# Side-chain changes in a nanobody against a fission yeast histidinol-phosphatase

The nanobody covered a patch of loops and helices on the probable histidinol-phosphatase of *Schizosaccharomyces pombe*. This surface mixed leucines, phenylalanines and histidines with acidic glutamates and a neighbouring arginine and lysine.

Target sequence: MPISSHSHSGQFCLHAQGKLEDVIQEAIQQGFQSFSFTEHTPRDRVEDLYPEELHLQPEDLFKTFDEYVNEARRLKQNYGDQINILIGAETEYIRPESVELLKSLNTKYNLDYFVGSVHHVNSIPIDFSPELWQKALQHVGNNPEQLFIDYFEHQYDLMQRLHPLVIGHFDLICLFAPEDAKEVFKNSKSVWELIQRNIKYAVSYGGIFEINTSAFRKGWKTAYPQQRLLELMVEQGAQLTLSDDSHGPHQVGLNYHLAKSYLDKCGITSLCMIEKGPDGNGTVVKNVTVDNVWSKFVGTNGITNT

Starting nanobody: QVQLQESGGGLVQPGGSLRLSCAASGFTFSSNNMYWVRQAPGEGREWVSSINQGGDTTFYADSVKGRFTIARDNVKNTLYLLMDSLKSDDTAVYYCAAPYEDEAGAKDYDHWGQGTQVTVSS

In silico complex, binder last:
């Protein structure tokens, strides 16, 4: 019975599709046992708005997030007897001050957990477009090694100060990296040492790395994280979970059969599932077998979920 | 394939009105946020108005607020822009658009129509 620890909807994410209710209904139809709502956190500065958000003000983002939490709670009440629903958020770490905003959102809403994601390096988006990725590279003097260093330093700061339960798409910095930058990523001892530090730190506080299948739909041969990084995580005793990072009902469970093949190749037989604690208080982390996660999965059996 | 076709443009005097339409196909229209942009000769594209999936939340650029109304019909898969009190500064090609994440994960390319010309001439 499948799980997803990370998802979005077109109701609260401009480049996504469908309503949040459509997303959860699709997860139920595909036989998911657990599904987390994790919409993006609001940003508090005009300069932090994405290009798709320039018609908005930061206040609109806070209003949208409030509406998200209300709708997520309504859906949990209505569907929570059919599927385990968690209500969290995906972080927007832009600068060190972002962590104080994230803490304030958690205090206000009592979210179940964060997906700890870094979508900006030095306040420049690195997963929006290749052009903005190049701008982030130019900001560090066209030095890919320094860009990767800065990415993992931002990730480390987020980990240290927020302790996000789920670590989102660990190697997202590679999404728009050209081949020569990917060679630098592969070969840099300095970057590798930071990767090891960040994995070790997350393990120390019980952080869980997501196997994020969205990389497959973006043309990768692996999920996030790439195989070399996933193997290091296993060697370091990391806990792993699964997500589709769905951006609409059509992406729920998408490429989960590819993820199964990837995990089998890496010798992974166990994943973590996140549940509400007893009486709906807090969260608990439960080990589930890979075979159990893919049992009764109906969404991708014939690659018909398009 | 996603297709967006704008219509309803034309020549109008200042203070006049026009109603633009955008016929959508090739995607689930009712599941998408939609918006209008315009481009005057020799200028970049300017966002005009946005509408959410259900049609109950709308946004307007300050330059058109109070004069333009965005609407959608999810049964007919059609987006509208009702333009009142037109000014010469409203002369542009008007495009309907939908936000889009491409197959490489890039989000800076939206689906666009071919546009419809609005000319406000004194």
């Amino acid at each position: 019975m499948p799980i997803s620890s990370h998802s979005h909807s077109g109701q609260f994410c401009l480049h996504a599709q469908g309503k949040l209710e459509d997303v959860i209904q699709e997860a139920i139809q595909q036989g998911f046992q657990s599904f987390s709502f994790t919409e993006h956190t609001p940003r508090d500065r005009v300069e932090d708005l994405y290009p798709e958000e320039l018609h908005l003000q930061p206040e609109d983002l806070f209003k949208t997030f409030d509406e998200y939490v209300n709708e997520a709670r309504r859906l949990k009440q209505n569907y929570g007897d059919q599927i385990n629903i968690l209500i969290g958020a995906e972080t927007e770490y832009i600068r060190p001050e972002s962590v104080e905003l994230l803490k304030s959102l958690n205090t206000k809403y009592n979210l179940d957990y964060f997906v700890g994601s870094v979508h900006h390096v030095n306040s420049i988006p690195i997963d929006f477009s290749p052009e903005l990725w190049q701008k982030a590279l130019q900001h560090v003097g066209n030095n890919p090694e320094q860009l990767f260093i800065d990415y993992f330093e931002h990730q480390y700061d987020l980990m240290q100060r927020l302790h996000p339960l789920v670590i989102g798409h660990f190697d997202l910095i590679c999404l728009f990296a050209p081949e020569d930058a990917k060679e630098v990523f592969k070969n840099s001892k300095s970057v590798w040492e930071l990767i090891q530090r960040n994995i070790k730190y997350a393990v120390s506080y019980g952080g869980i790395f997501e196997i994020n299948t969205s990389a497959f739909r973006k043309g990768w041969k692996t999920a996030y994280p790439q195989q070399r990084l996933l193997e290091l995580m296993v060697e370091q005793g990391a806990q792993l979970t699964l997500s589709d990072d769905s951006h609409g009902p059509h992406q729920v469970g998408l490429n989960y059969h590819l993820a199964k093949s990837y995990l089998d190749k890496c010798g992974i037989t166990s994943l973590c599932m996140i549940e509400k604690g007893p009486d709906g208080n807090g969260t608990v982390v439960k080990n589930v077998t890979v075979d159990n996660v893919w049992s009764k999965f109906v969404g991708t059996n014939g690659i018909t979920n398009t | 394939q996603v297709q967006l076709q704008e219509s309803g443009g034309g020549l109008v005097q200042p203070g006049g009105s026009l109603r633009l339409s955008c016929a959508a196909s090739g995607f689930t229209f009712s599941s998408n946020n939609m918006y209008w942009v315009r481009q005057a000769p020799g200028e970049g594209r300017e966002w005009v108005s946005s509408i959410n999936q259900g049609g109950d939340t709308t946004f307007y650029a300050d330059s058109v607020k109070g004069r333009f109304t965005i609407a959608r019909d999810n049964v007919k898969n059609t987006l509208y822009l009702l333009m009142d009190s037109l000014k010469s500064d409203d002369t542009a090609v008007y495009y309907c658009a939908a936000p889009y994440e491409d197959e490489a994960g890039a989000k800076d390319y939206d689906h666009w129509g071919q546009g419809t010309q609005v000319t406000v001439s004194s």

All structures and outcomes here were computer predictions, not measurements. Residues are numbered sequentially along each chain, without an antibody scheme.

## Asparagine 33 to glutamine

Changing asparagine 33 to glutamine, in the binder's CDR1 loop, was a predicted setback. Asn33 had rested against target Leu14 and hydrogen-bonded to the backbone of target Gly10 and Leu14. The mutant could not be placed reliably and was dropped. Glutamine's extra carbon may have pushed the amide past those backbone partners.

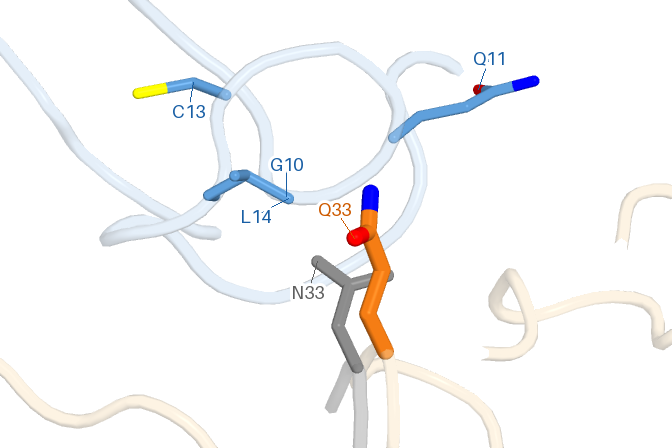
Asparagine 33 to glutamine near target Gly10, Gln11, Cys13 and Leu14, with the old side chain gray, the new one orange and the target's residues blue. These views use one predicted model apiece and draw its polar contacts as dashes; the discussion ignores those that don't recur across predictions.

## Serine 50 to valine, alanine 106 to serine, aspartate 108 to glutamate

Together, these changes signalled a predicted gain in affinity and were carried forward. In the binder's framework, Ser50 had only grazed target His55, whereas the more hydrophobic Val50 packed against it. In CDR3, Ser106 kept alanine's contact with target Phe176. The longer Glu108 added a hydrogen bond to target Ser129, though it remained near the like charge of target Glu131.

Elsewhere, binder Asn32 gained a hydrogen bond to target Gln17, and binder Tyr35 engaged target Glu52 and His55. No single change could be given the credit.

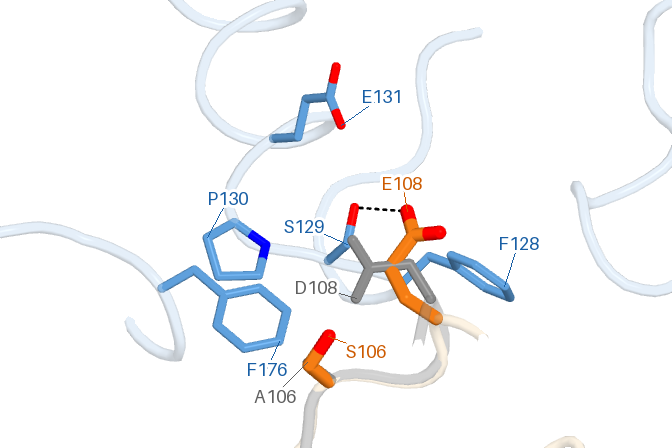
Aspartate 108 to glutamate and alanine 106 to serine near target Phe128, Ser129, Pro130, Glu131 and Phe176.

## Proline 99 to alanine

The proline 99 to alanine mutant was expected to bind far less tightly than the best design so far. Pro99, in CDR3, had nestled against target Leu14 and His15, and alanine left no dependable binding arrangement. Proline's ring supplies nonpolar surface and restrains the backbone, so either role may have mattered.

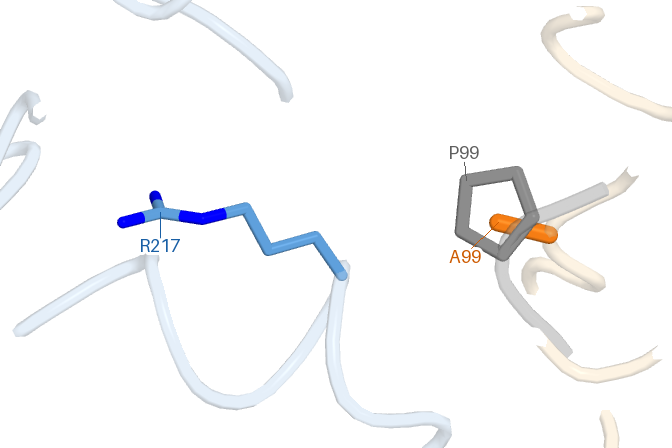
Proline 99 to alanine, with the old binder overlaid on the new pose and target Arg217 drawn.

## Serine 106 to threonine

Changing serine 106 to threonine was computed to be strongly destabilizing for binding. Binder Ser106 had lain against target Phe176, but the mutant's placement was too uncertain to assign contacts. Threonine branches close to the backbone, and its extra methyl group may have crowded this part of CDR3.

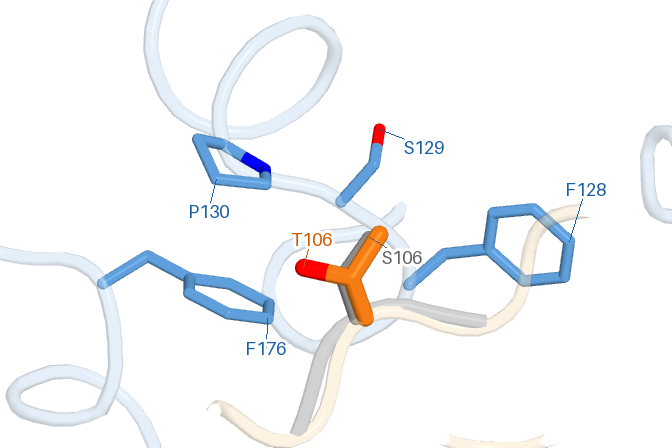
Serine 106 to threonine near target Phe128, Ser129, Pro130 and Phe176.

## Proline 99 to serine

Against this target, changing proline 99 to serine made for a far worse predicted binder. No credible interface replaced the one in which proline met target Leu14 and His15. A small polar residue served no better than alanine, again suggesting a need for the ring.

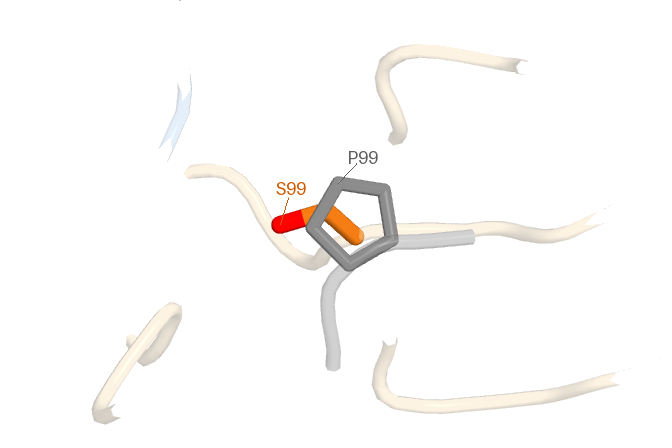
Proline 99 to serine, with the old binder overlaid on the new pose.

## Valine 50 to serine, glycine 105 to asparagine, glutamate 108 to aspartate

With these changes, predicted binding deteriorated sharply relative to the best design so far. Two restored starting residues, removing the valine against target His55 and the glutamate bonded to target Ser129. The third put a side chain on CDR3's Gly105, which had skimmed target Asp127, Phe128, Phe176 and Lys218. The mutant had no reliable pose, and the effects could not be separated.

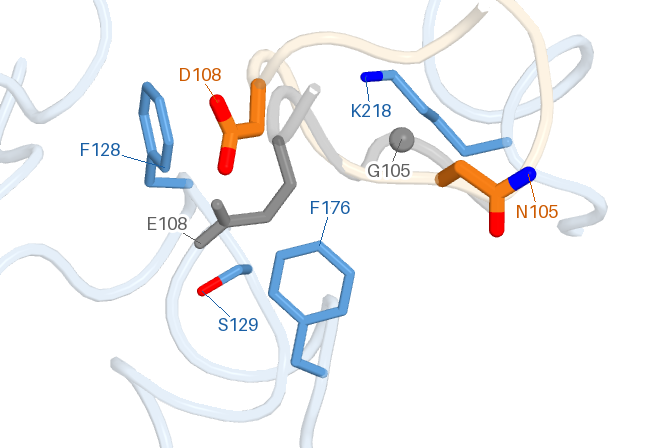
Glutamate 108 to aspartate and glycine 105 to asparagine near target Phe128, Ser129, Phe176 and Lys218.

## Valine 50 to serine, glutamate 101 to aspartate, glutamate 108 to aspartate

This combination was predicted to be a large setback. Besides making the same two reversions, it shortened CDR3's Glu101, which had formed salt bridges with target Arg217 and Lys218. Aspartate keeps the charge but has less reach. However, the new contacts could not be established, and the shared reversions might have explained both this loss and the previous one.

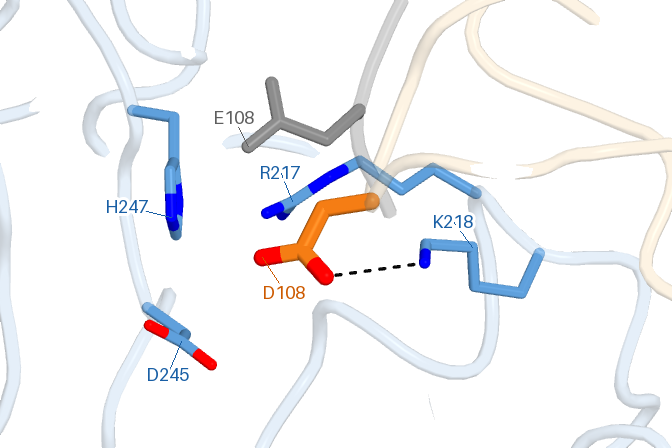
Glutamate 108 to aspartate, with the old binder overlaid on the new pose and target Arg217, Lys218, Asp245 and His247 drawn.

## Asparagines 32 and 33 to tyrosine, phenylalanine 59 to tyrosine, lysine 107 to arginine

These changes registered a computed affinity gain, and the mutant became the best design so far. In CDR3, Lys107 had paired with target Asp127 while sitting near the like charge of target Lys218. Arg107 instead formed a salt bridge with target Glu52 and a hydrogen bond to target His15, while keeping its contacts with target Phe128. Arginine's broad charged group can serve several partners at once.

Binder Tyr32 preserved the contacts with target Gln17, and framework Tyr59 those with target His55 and Leu56. Binder Tyr33 stayed against target Leu14 but lost the hydrogen bond to its backbone. Elsewhere, binder Tyr109 bonded to the backbone of target Pro51, while links to target Gly18 and Arg217 disappeared. Arginine's contacts changed most, but its contribution was not isolated.

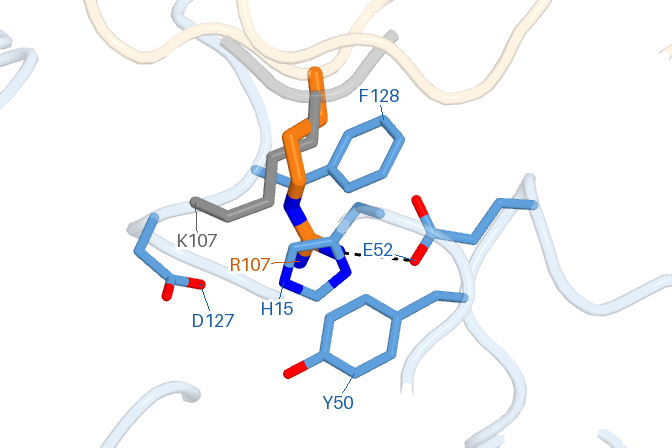
Lysine 107 to arginine among target His15, Tyr50, Glu52, Asp127 and Phe128.

## Tyrosine 59 to arginine

The tyrosine 59 to arginine mutant was predicted to bind much more weakly than the best design so far. The framework ring had covered target His55 and Leu56, and no convincing complex emerged without it. A flexible, charged chain was probably a poor substitute for a flat aromatic face.

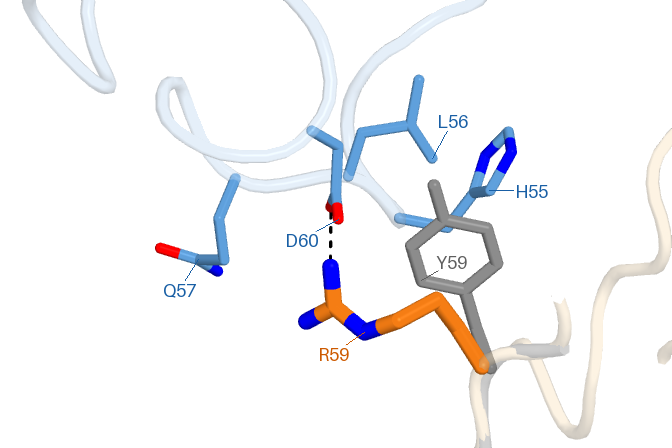
Tyrosine 59 to arginine, with the old binder overlaid on the new pose and target His55, Leu56, Gln57 and Asp60 drawn.

## Tyrosine 32 to asparagine, tyrosine 33 to aspartate, tyrosine 59 to phenylalanine, arginine 107 to lysine

This set severely destabilized modelled binding. The replaced residues had touched target Gln17, Leu14, His55 and Glu52, among others, and the mutant could not be positioned with confidence. Since three changes were reversions, it differed from the previous best design only in having aspartate instead of asparagine at position 33. That suggested a negative charge was unwelcome beside target Leu14.

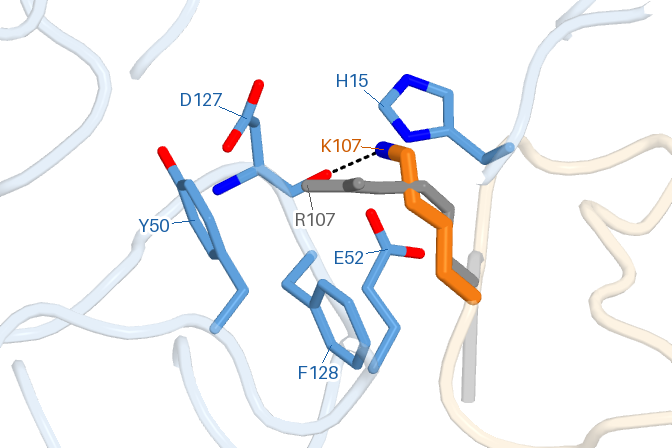
Arginine 107 to lysine with target His15, Tyr50, Glu52, Asp127 and Phe128.

## Alanine 104 to histidine

Changing alanine 104 to histidine made for a better predicted binder and was kept. Both residues at this CDR3 position merely brushed target Leu175, Phe176 and Lys218, so local contacts did not explain the gain. Binder Pro99 added contact with target Glu52, and binder Glu101 regained its salt bridge with target Arg217, perhaps through a small shift of the loop.

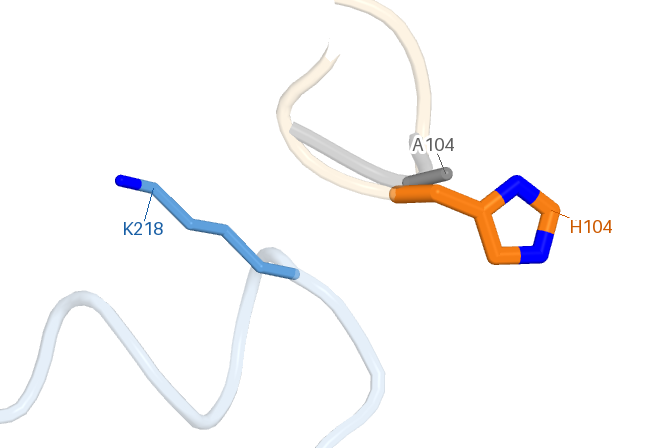
Alanine 104 to histidine near target Lys218.

## Proline 99 to tyrosine

On changing proline 99 to tyrosine, predicted binding fell steeply. Proline had been touching target Leu14, His15 and Glu52, whereas the mutant found no trustworthy fit. Small, polar and aromatic replacements had all fared badly, which pointed to proline's particular shape or backbone restraint.

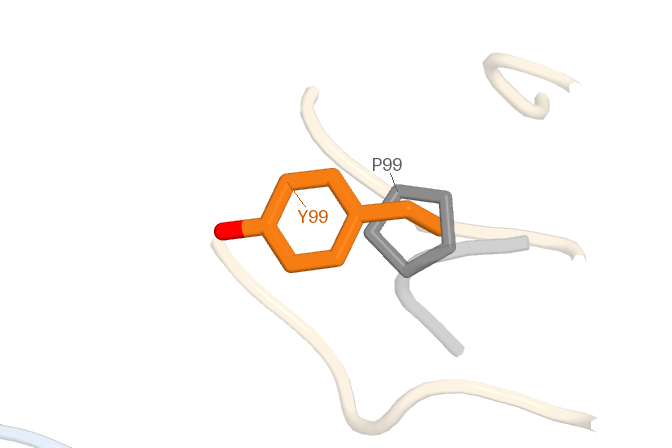
Proline 99 to tyrosine, with the old binder overlaid on the new pose.

## Serine 106 to arginine

Changing serine 106 to arginine was a major setback in the predictions. The side chain left target Phe176 for target Pro130 and a salt bridge with target Glu131. Binder Ser31 lost its hold on target Gln17, binder Tyr35 stopped packing against target Glu52, and binder Thr28 met target Asn305 and Thr306. These distant differences suggested that the nanobody had shifted, at a cost the new salt bridge did not repay.

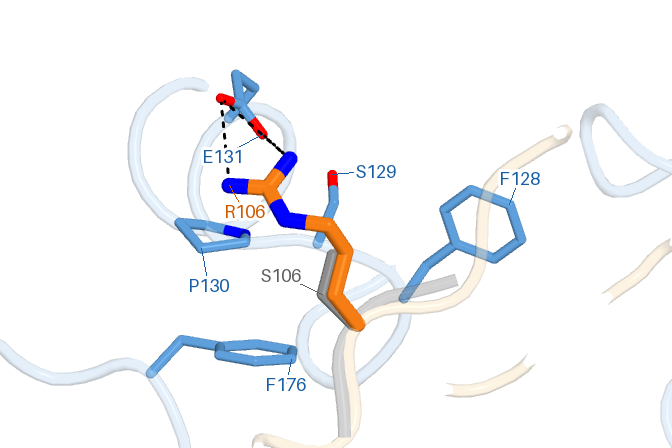
Serine 106 to arginine near target Phe128, Ser129, Pro130, Glu131 and Phe176.

## Tyrosine 32 to leucine, tyrosine 33 to phenylalanine, histidine 104 to tryptophan, serine 106 to asparagine

These changes left predicted affinity about the same and were not adopted. Binder Leu32 still touched target Gln17 but lost the hydrogen bond, and binder Phe33 stayed against target Leu14. In CDR3, Trp104 made only glancing contact, while Asn106 traded target Phe176 for target Ser129 and Pro130. Binder Glu101 switched from target Arg217 to Lys218. Each change may have been harmless, or gains and losses may have cancelled.

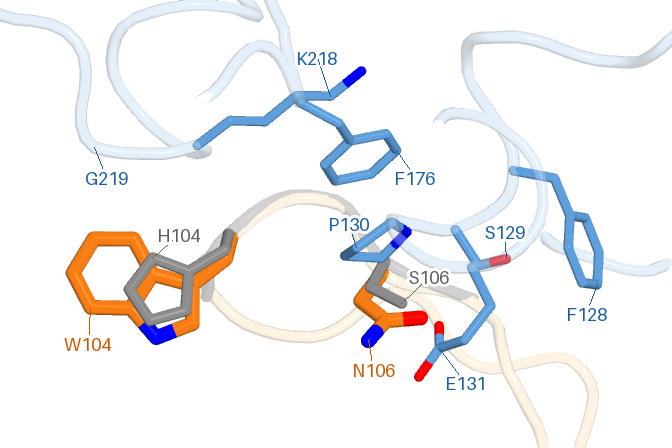
Serine 106 to asparagine and histidine 104 to tryptophan near target Ser129, Pro130, Phe176, Lys218 and Gly219.

## The final design and what the target wants

The best design overall was the one that introduced His104, and its predicted binding ranked far above that of the start. It also carried Tyr32, Tyr33, Val50, Tyr59, Ser106, Arg107 and Glu108. Its interface was modelled with moderate confidence.

Final nanobody: QVQLQESGGGLVQPGGSLRLSCAASGFTFSSYYMYWVRQAPGEGREWVSVINQGGDTTYYADSVKGRFTIARDNVKNTLYLLMDSLKSDDTAVYYCAAPYEDEHGSREYDHWGQGTQVTVSS

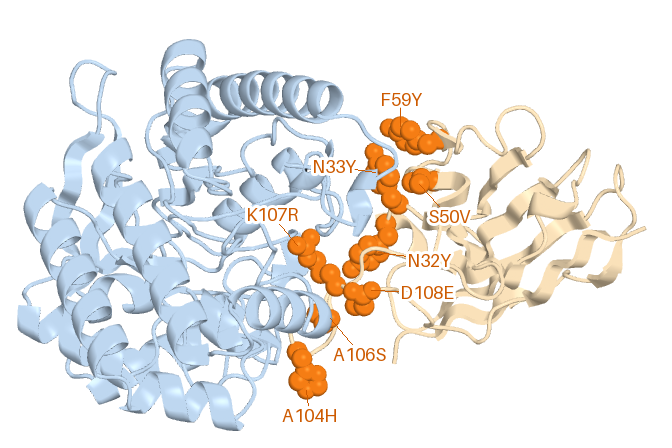
The whole final complex, with the target pale blue, the binder pale orange and side chains that differ from the start as orange spheres.

In the binder's CDR3, the predictions most clearly favored proline at 99, against target Leu14 and His15, and a compact residue such as serine at 106, beside target Phe176. They also preferred histidine to alanine at 104, and an aromatic ring at framework position 59, over target His55 and Leu56.

On the weaker evidence of combined changes, they favored arginine at 107 for target Glu52 and His15, valine at 50 for target His55, and glutamates at 101 and 108 to reach target Arg217 and Ser129. Bulky, uncharged residues suited binder positions 32 and 33. The predictions argued against replacing Pro99, and against threonine or arginine at 106, arginine at 59, and glutamine or aspartate at 33.